# Editing a nanobody against a DUF7684 protein

The target was a DUF7684 domain-containing protein from Burkholderiales.

Target sequence: MSYSGKIVLFSASGYRPERDDVFLRDLLAARIELFCAVGVDAEKWEDALDWICIGEDELGEYVIVTTAHKDESLAEVVAFAEAFETRVPHSVQVVHR

Starting nanobody, numbered sequentially along the chain: QVQLVESGGGLVRPGGSLRLSCAASGSSIIIRSMGWYRQAPGKQRELVARINKHGSTKYADSVKGRFTISRDNAKNAVYLQMNSLKPEDTAVYYCNAIIVLRYADQYWGQGTQVTVSS

In silico complex, binder last:
Amino acid sequence: MSYSGKIVLFSASGYRPERDDVFLRDLLAARIELFCAVGVDAEKWEDALDWICIGEDELGEYVIVTTAHKDESLAEVVAFAEAFETRVPHSVQVVHR
Amino acid sequence: QVQLVESGGGLVRPGGSLRLSCAASGSSIIIRSMGWYRQAPGKQRELVARINKHGSTKYADSVKGRFTISRDNAKNAVYLQMNSLKPEDTAVYYCNAIIVLRYADQYWGQGTQVTVSS
């Protein structure tokens, strides 16, 4: 699975750890730079990836910048992500869940 | 430049209490989360407690009900109130913070010794 360094996650049905933690761990493994959550449970999505980056038993060597956008449209969040400065340039990739 | 300044360690008898403090130096920093890890001799470092920017907390099972993490956003500081201390809590306690300057990075304190002994 190939992910851009800038991910905007549009959540239609909310965050479900059993379904979604594998996806979030894949984002960390890909060392993406920015994760923006919009839609249902946006703050829960942000919080979940933050905790995955920290880990329980490891020194987290890599951390992702996470944001939650409760009251913004997908288009507004994509614009935010496009303008966000990262270590290297990335196109914004929208992921629907 | 960011530095984490820790304080509050020491020697205490079983059943006693200590309060650890950690403050991040620097202006215009954004702290996403702060927490405490500990390492006893011959053991791997383990999470003790962590608090994120929304106030959500996580504790190691071994300290739940005895330790409380709290945060003072105005001071960029985190505190660990440690009650009902046991000899197995003896370790070097390290402050850790995820701080955004330009990019998100992890920062560690120098460590403070906590010793629980008769």

All structures and binding effects described here came from prediction rather than measurement.

## Tyrosine 103 to phenylalanine, glutamine 106 to tyrosine

With these CDR3 edits, predicted binding appeared enhanced, and the variant became the running best. Phe103 kept the packing against target Thr86 and Arg87 and added Glu85. Where Gln106 had hydrogen-bonded to the target's Gly60 backbone, Tyr106 bonded to the Cys53 backbone and lay against Leu59, Gly60 and Val63, a plausibly good setting for a ring. The binder's Leu47 also gained a backbone hydrogen bond with target Asp57.

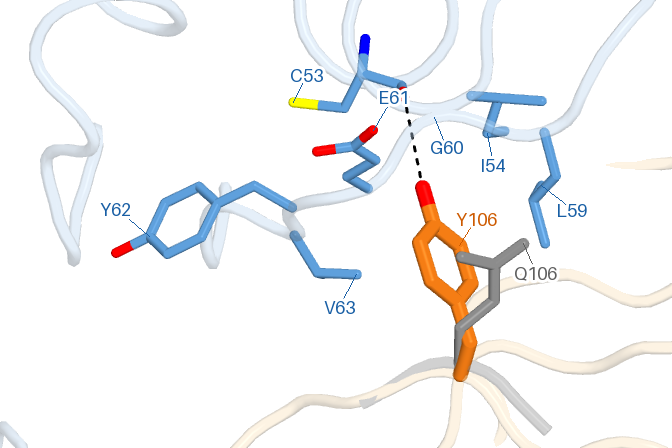
Glutamine 106 to tyrosine near target Cys53, Leu59 and Val63, with the old side chain gray, the new orange and the target blue. Each close-up shows one of several predicted models, with close polar atoms joined by dashes; the discussion ignores those that don't recur across predictions.

## Asparagine 52 to arginine, aspartate 105 to threonine

Binding was modelled for this pair, which hurt it badly. In CDR2, Arg52 replaced a hydrogen bond to target Asp47 with salt bridges to Asp47 and Asp50, while Thr105 lost an already faint contact. The binder's Leu47 and Ser56 lost bonds too, perhaps outweighing the new charge pairing.

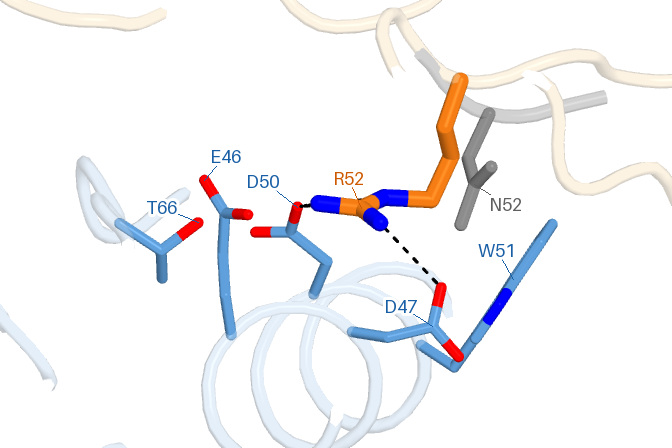
Asparagine 52 to arginine beside target Asp47, Asp50 and Trp51.

## Arginine 32 to alanine, serine 56 to phenylalanine, threonine 57 to isoleucine, tyrosine 106 to valine

Predicted binding went down sharply. In CDR1, Ala32 gave up arginine's links to target Glu46 and Thr66. Phe56 could not keep serine's hydrogen bonds to target Asp47 and Trp51, and Val106 only grazed the patch tyrosine had covered. Position 57 stayed peripheral.

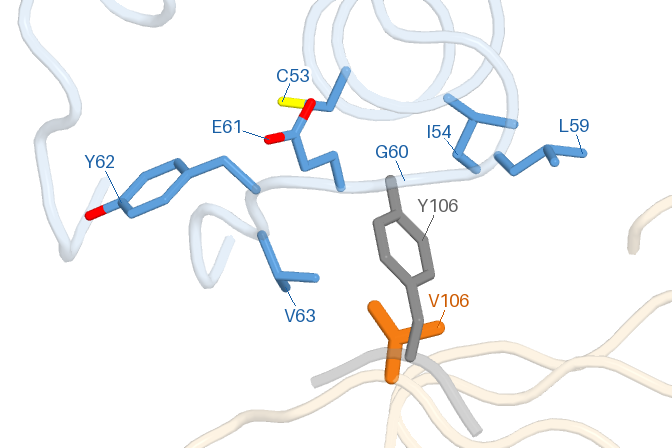
Tyrosine 106 to valine near target Leu59, Gly60 and Val63.

## Asparagine 52 to tyrosine, isoleucine 98 to leucine, phenylalanine 103 to aspartate, tyrosine 106 to methionine

The modelled interaction suffered greatly, and the binder could not be placed reliably. Both recently introduced CDR3 rings were gone, but no single edit could be blamed.

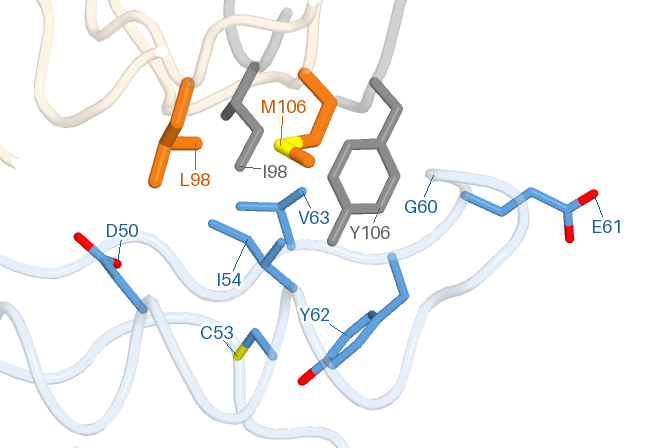
Tyrosine 106 to methionine and isoleucine 98 to leucine near target Ile54 and Val63.

## Arginine 50 to leucine, histidine 54 to asparagine, isoleucine 98 to lysine, phenylalanine 103 to tyrosine

With these edits applied, binding was expected to weaken severely, and no dependable complex emerged. Arg50 had rested on target Trp51 and Ile54, and Ile98 on Ile54 and Val63. A charged lysine may have suited that nonpolar spot poorly.

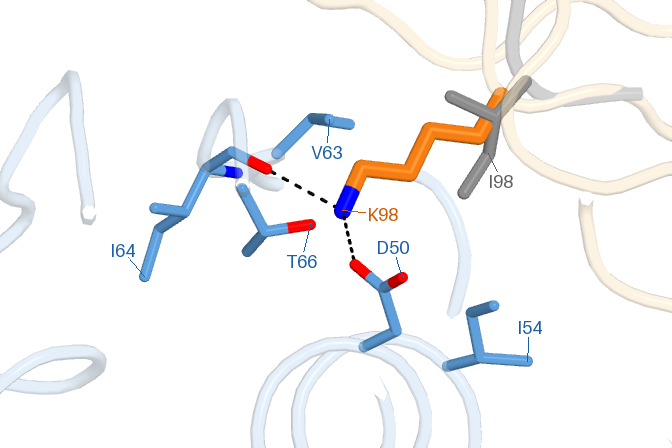
Isoleucine 98 to lysine near target Ile54 and Val63.

## Serine 56 to tyrosine, aspartate 105 to asparagine

In the presence of this pair, predicted binding appeared diminished. Tyr56 leaned on target Asp47 but lost serine's hydrogen bonds to Asp47 and Trp51. Position 105 remained marginal, making the CDR2 edit the likelier cause.

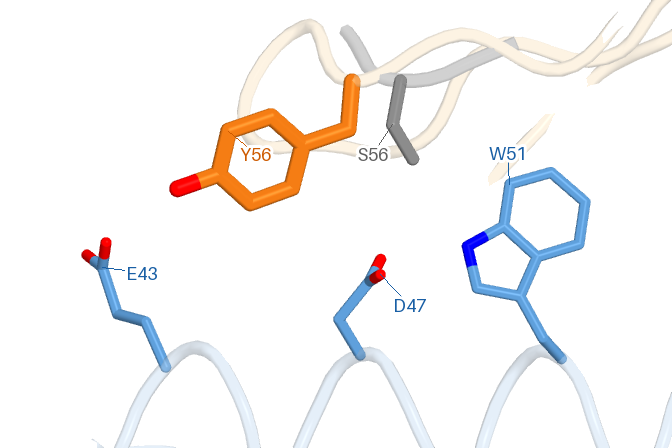
Serine 56 to tyrosine beside target Asp47 and Trp51.

## Serine 33 to asparagine, arginine 50 to histidine, isoleucine 98 to valine, arginine 102 to lysine

These edits together hurt computed binding. Asn33 gained a hydrogen bond to target Asp50, but the shorter side chains reached less of the target: His50 lost Trp51, Val98 lost Ile54, and Lys102 lost the salt bridge to Glu85.

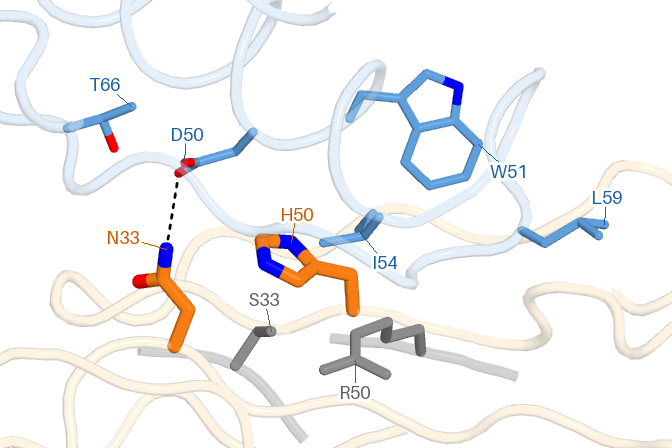
Arginine 50 to histidine and serine 33 to asparagine near target Asp50, Trp51 and Ile54.

## Histidine 54 to proline, lysine 58 to arginine

Predicted binding went up, and both CDR2 edits entered the running best. Pro54 traded histidine's contacts with target Glu43 and Glu46 for packing against Asp47. Arg58 stayed on target Trp51 but lost lysine's hydrogen bond to the Gly55 backbone. These contacts did not readily explain the gain.

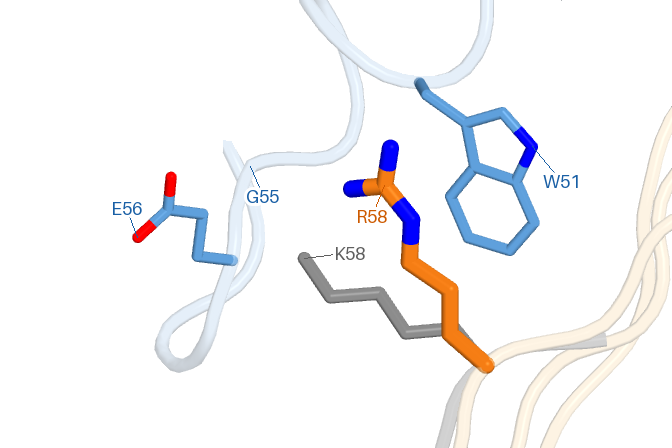
Lysine 58 to arginine beside target Trp51, Gly55 and Glu56.

## Phenylalanine 103 to lysine, aspartate 105 to isoleucine

The modelled interaction suffered heavily. Lys103 replaced the ring's packing against target Thr86 and Arg87 with a positive charge near that arginine, a probable repulsion. Ile105 made no lasting contact.

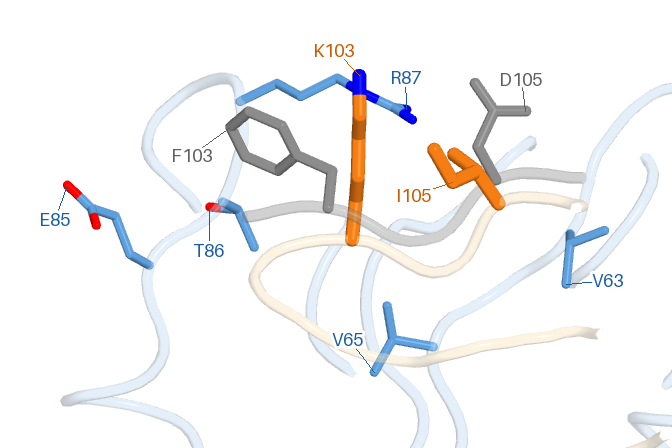
Phenylalanine 103 to lysine and aspartate 105 to isoleucine near target Val63 and Arg87.

## Arginine 50 to glutamine, serine 56 to tyrosine

With this pair applied, binding was expected to weaken drastically, and the binder's position became uncertain. Both original residues had touched target Trp51. Tyr56 had accompanied a smaller loss earlier, hinting that removing Arg50 added to the damage.

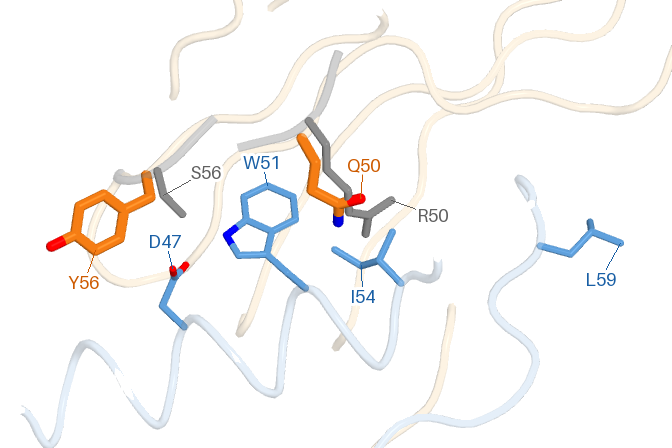
Arginine 50 to glutamine and serine 56 to tyrosine near target Asp47, Trp51 and Ile54.

## Serine 56 to threonine, isoleucine 98 to alanine

Predicted binding appeared enhanced, making this variant the running best. Thr56 kept the hydrogen bonds to target Asp47 and Trp51 and also packed against both, presumably helped by its extra methyl group. Ala98 withdrew from target Ile54 and Val63, so isoleucine's packing there seemed dispensable.

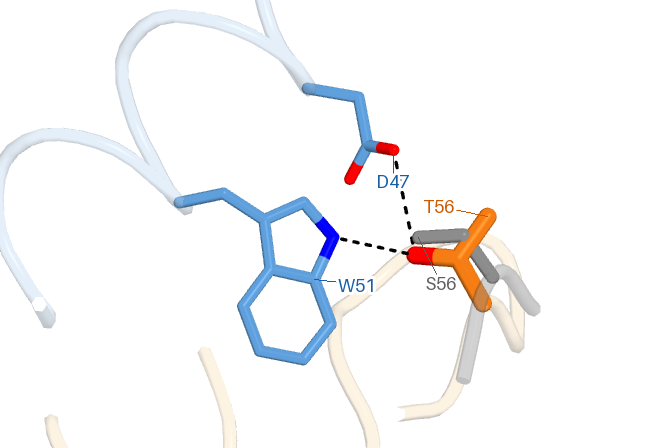
Serine 56 to threonine beside target Asp47 and Trp51.

## Asparagine 52 to leucine, phenylalanine 103 to leucine

Binding was computed for the two leucines, which hurt it. Leu52 broadened asparagine's contact with target Trp51 to include Asp47 and Asp50, although the binder's Thr56 lost its bond to Asp47. Leu103 kept only target Arg87, letting go of Glu85 and Thr86.

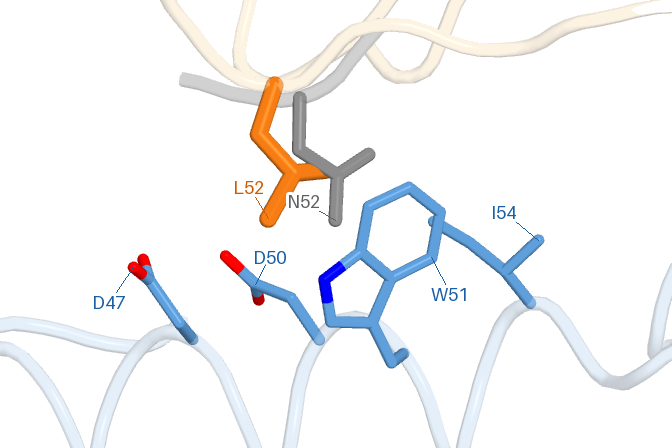
Asparagine 52 to leucine beside target Asp47, Asp50 and Trp51.

## Asparagine 96 to lysine, phenylalanine 103 to glutamate

Predicted binding fell steeply, with no trustworthy placement of the binder. Asn96 had merely brushed target Leu59. Glu103 removed the ring and may have brought a negative charge near target Glu85.

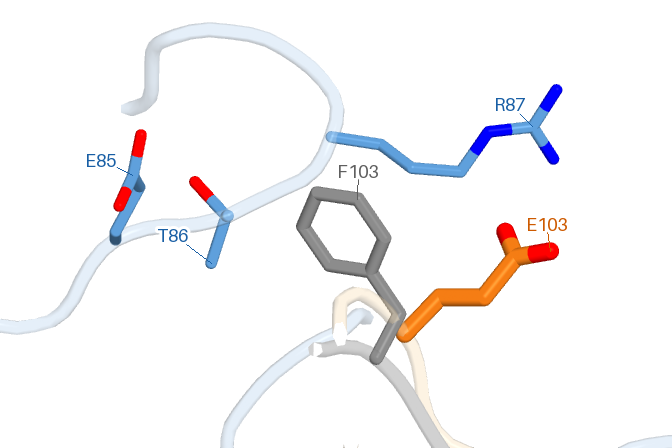
Phenylalanine 103 to glutamate near target Glu85, Thr86 and Arg87.

## Serine 33 to glycine, phenylalanine 103 to tyrosine

The modelled interaction suffered greatly. Gly33 lost a slight contact with target Ile54, and Tyr103 held Thr86 and Arg87 but not Glu85. The binder's Leu47 and Tyr106 also lost hydrogen bonds. Glycine may have loosened CDR1, though its effect was not isolated.

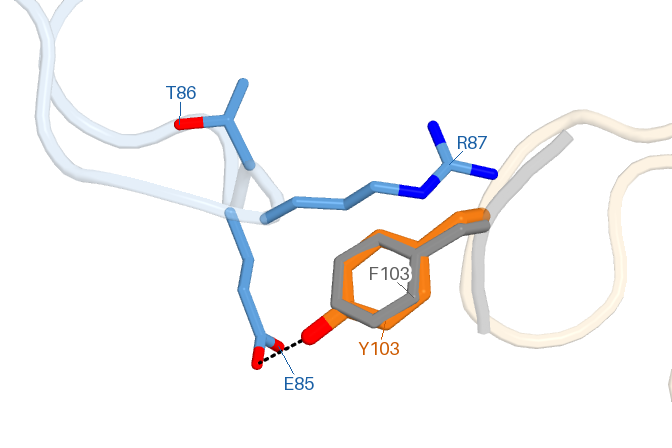
Phenylalanine 103 to tyrosine near target Glu85, Thr86 and Arg87.

## Asparagine 52 to serine, threonine 56 to leucine

With these edits applied, binding was expected to weaken. Ser52 stayed against target Trp51 and gained a hydrogen bond to Asp47. Leu56, lacking a hydroxyl, lost threonine's bonds and scarcely met either residue, which probably cost more.

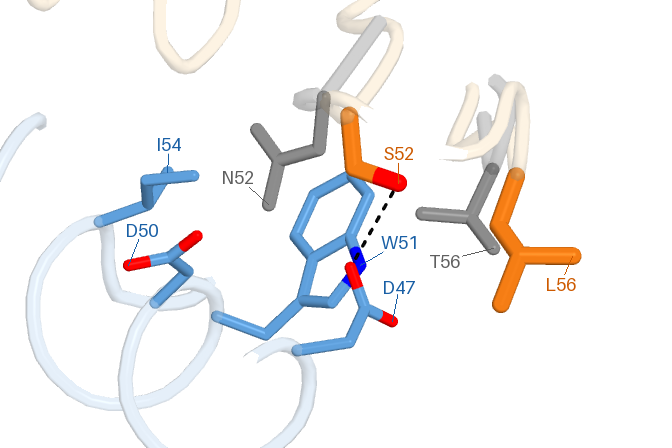
Asparagine 52 to serine and threonine 56 to leucine near target Asp47 and Trp51.

## Arginine 58 to lysine, phenylalanine 103 to aspartate

In the presence of this pair, predicted binding appeared greatly diminished. Lys58 still lay against target Trp51. Asp103 formed a salt bridge with target Arg87 but abandoned Glu85 and Thr86, suggesting that charge pairing could not replace the ring's broad contact.

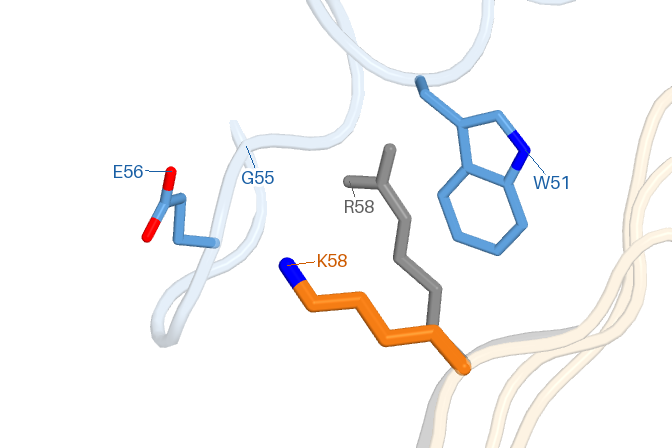
Arginine 58 to lysine beside target Trp51, Gly55 and Glu56.

## Serine 33 to alanine, threonine 56 to glutamate

These edits hurt computed binding severely and left no credible complex. Ser33 had hardly engaged the target. Glu56 put a negative charge where threonine had bonded to target Asp47, so repulsion was a plausible cause.

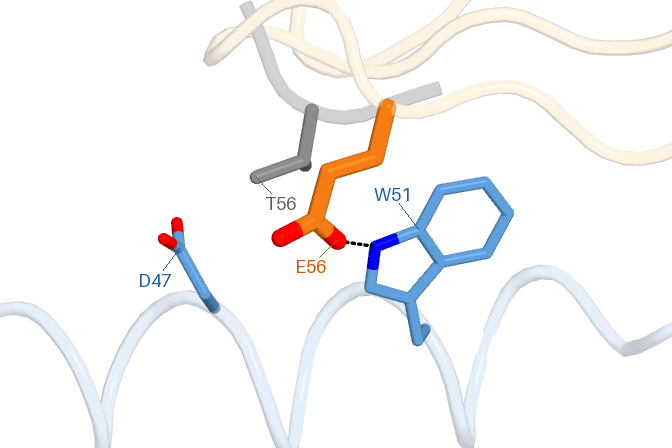
Threonine 56 to glutamate near target Asp47 and Trp51.

## Arginine 32 to glutamine, asparagine 52 to leucine, proline 54 to histidine, alanine 104 to leucine

Predicted binding went up, and all four edits joined the running best. Gln32 gave up arginine's salt bridges to target Glu46 and Asp50, but hydrogen-bonded to Asp50, Thr66 and the backbones of Ile64 and Thr66. Leu104 extended alanine's packing from target Val63 to Ile64 and Val65, keeping its backbone bond to Arg87. His54 regained target Glu43 and Glu46.

Leu52 again spread over target Asp47, Asp50 and Trp51. Its presence here suggested that Leu103 had been the weaker half of the earlier leucine pair.

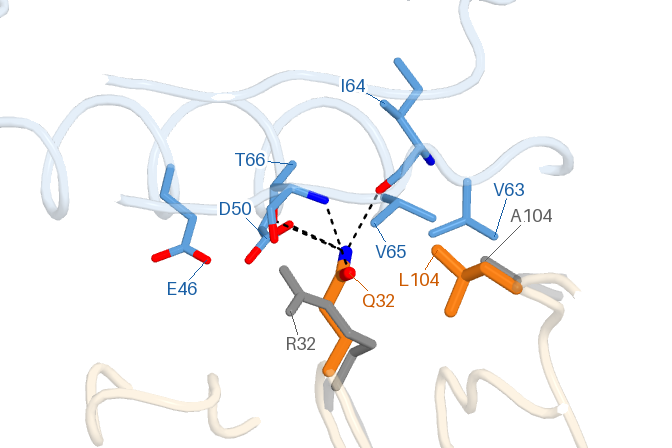
Arginine 32 to glutamine and alanine 104 to leucine near target Asp50, Val63, Ile64, Val65 and Thr66.

## The overall best design

That last variant was the overall best, with a confidently modelled interface and far better predicted binding than the start. It differed in carrying Gln32, Leu52, Thr56, Arg58, Ala98, Phe103, Leu104 and Tyr106.

Final sequence: QVQLVESGGGLVRPGGSLRLSCAASGSSIIIQSMGWYRQAPGKQRELVARILKHGTTRYADSVKGRFTISRDNAKNAVYLQMNSLKPEDTAVYYCNAAIVLRFLDYYWGQGTQVTVSS

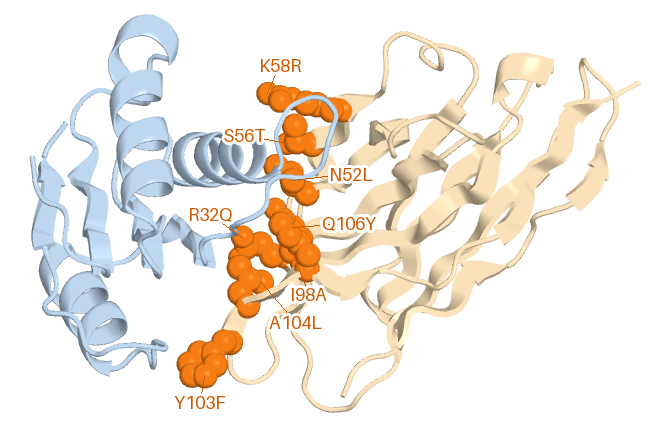
The final complex, with the target pale blue, the binder pale orange and side chains that differ from the start as orange spheres.

## What the target wants from a binder

Because edits always came in groups, these preferences are inferences. Along the target helix bearing Asp47, Trp51 and Ile54, the predictions favored binder Arg50, Leu52 and Arg58 for packing, and a small hydroxyl-bearing residue, preferably threonine, at 56. They also favored hydrogen-bonding glutamine at binder position 32, facing target Asp50 and Thr66.

In CDR3, the predictions favored phenylalanine at 103 against the target's Glu85 to Arg87 loop, leucine at 104 against Val63 to Val65, and tyrosine at 106 against Leu59 and Val63. The binder's Lys53 and Arg102 supplied salt bridges to target Glu46 and Glu85, while position 98 could be small.

The predictions disfavored bulky or acidic residues at binder position 56, charges at 103, and replacing Arg50, Ser33 or Phe103. Even against this acidic surface, new salt bridges did not guarantee better predicted binding.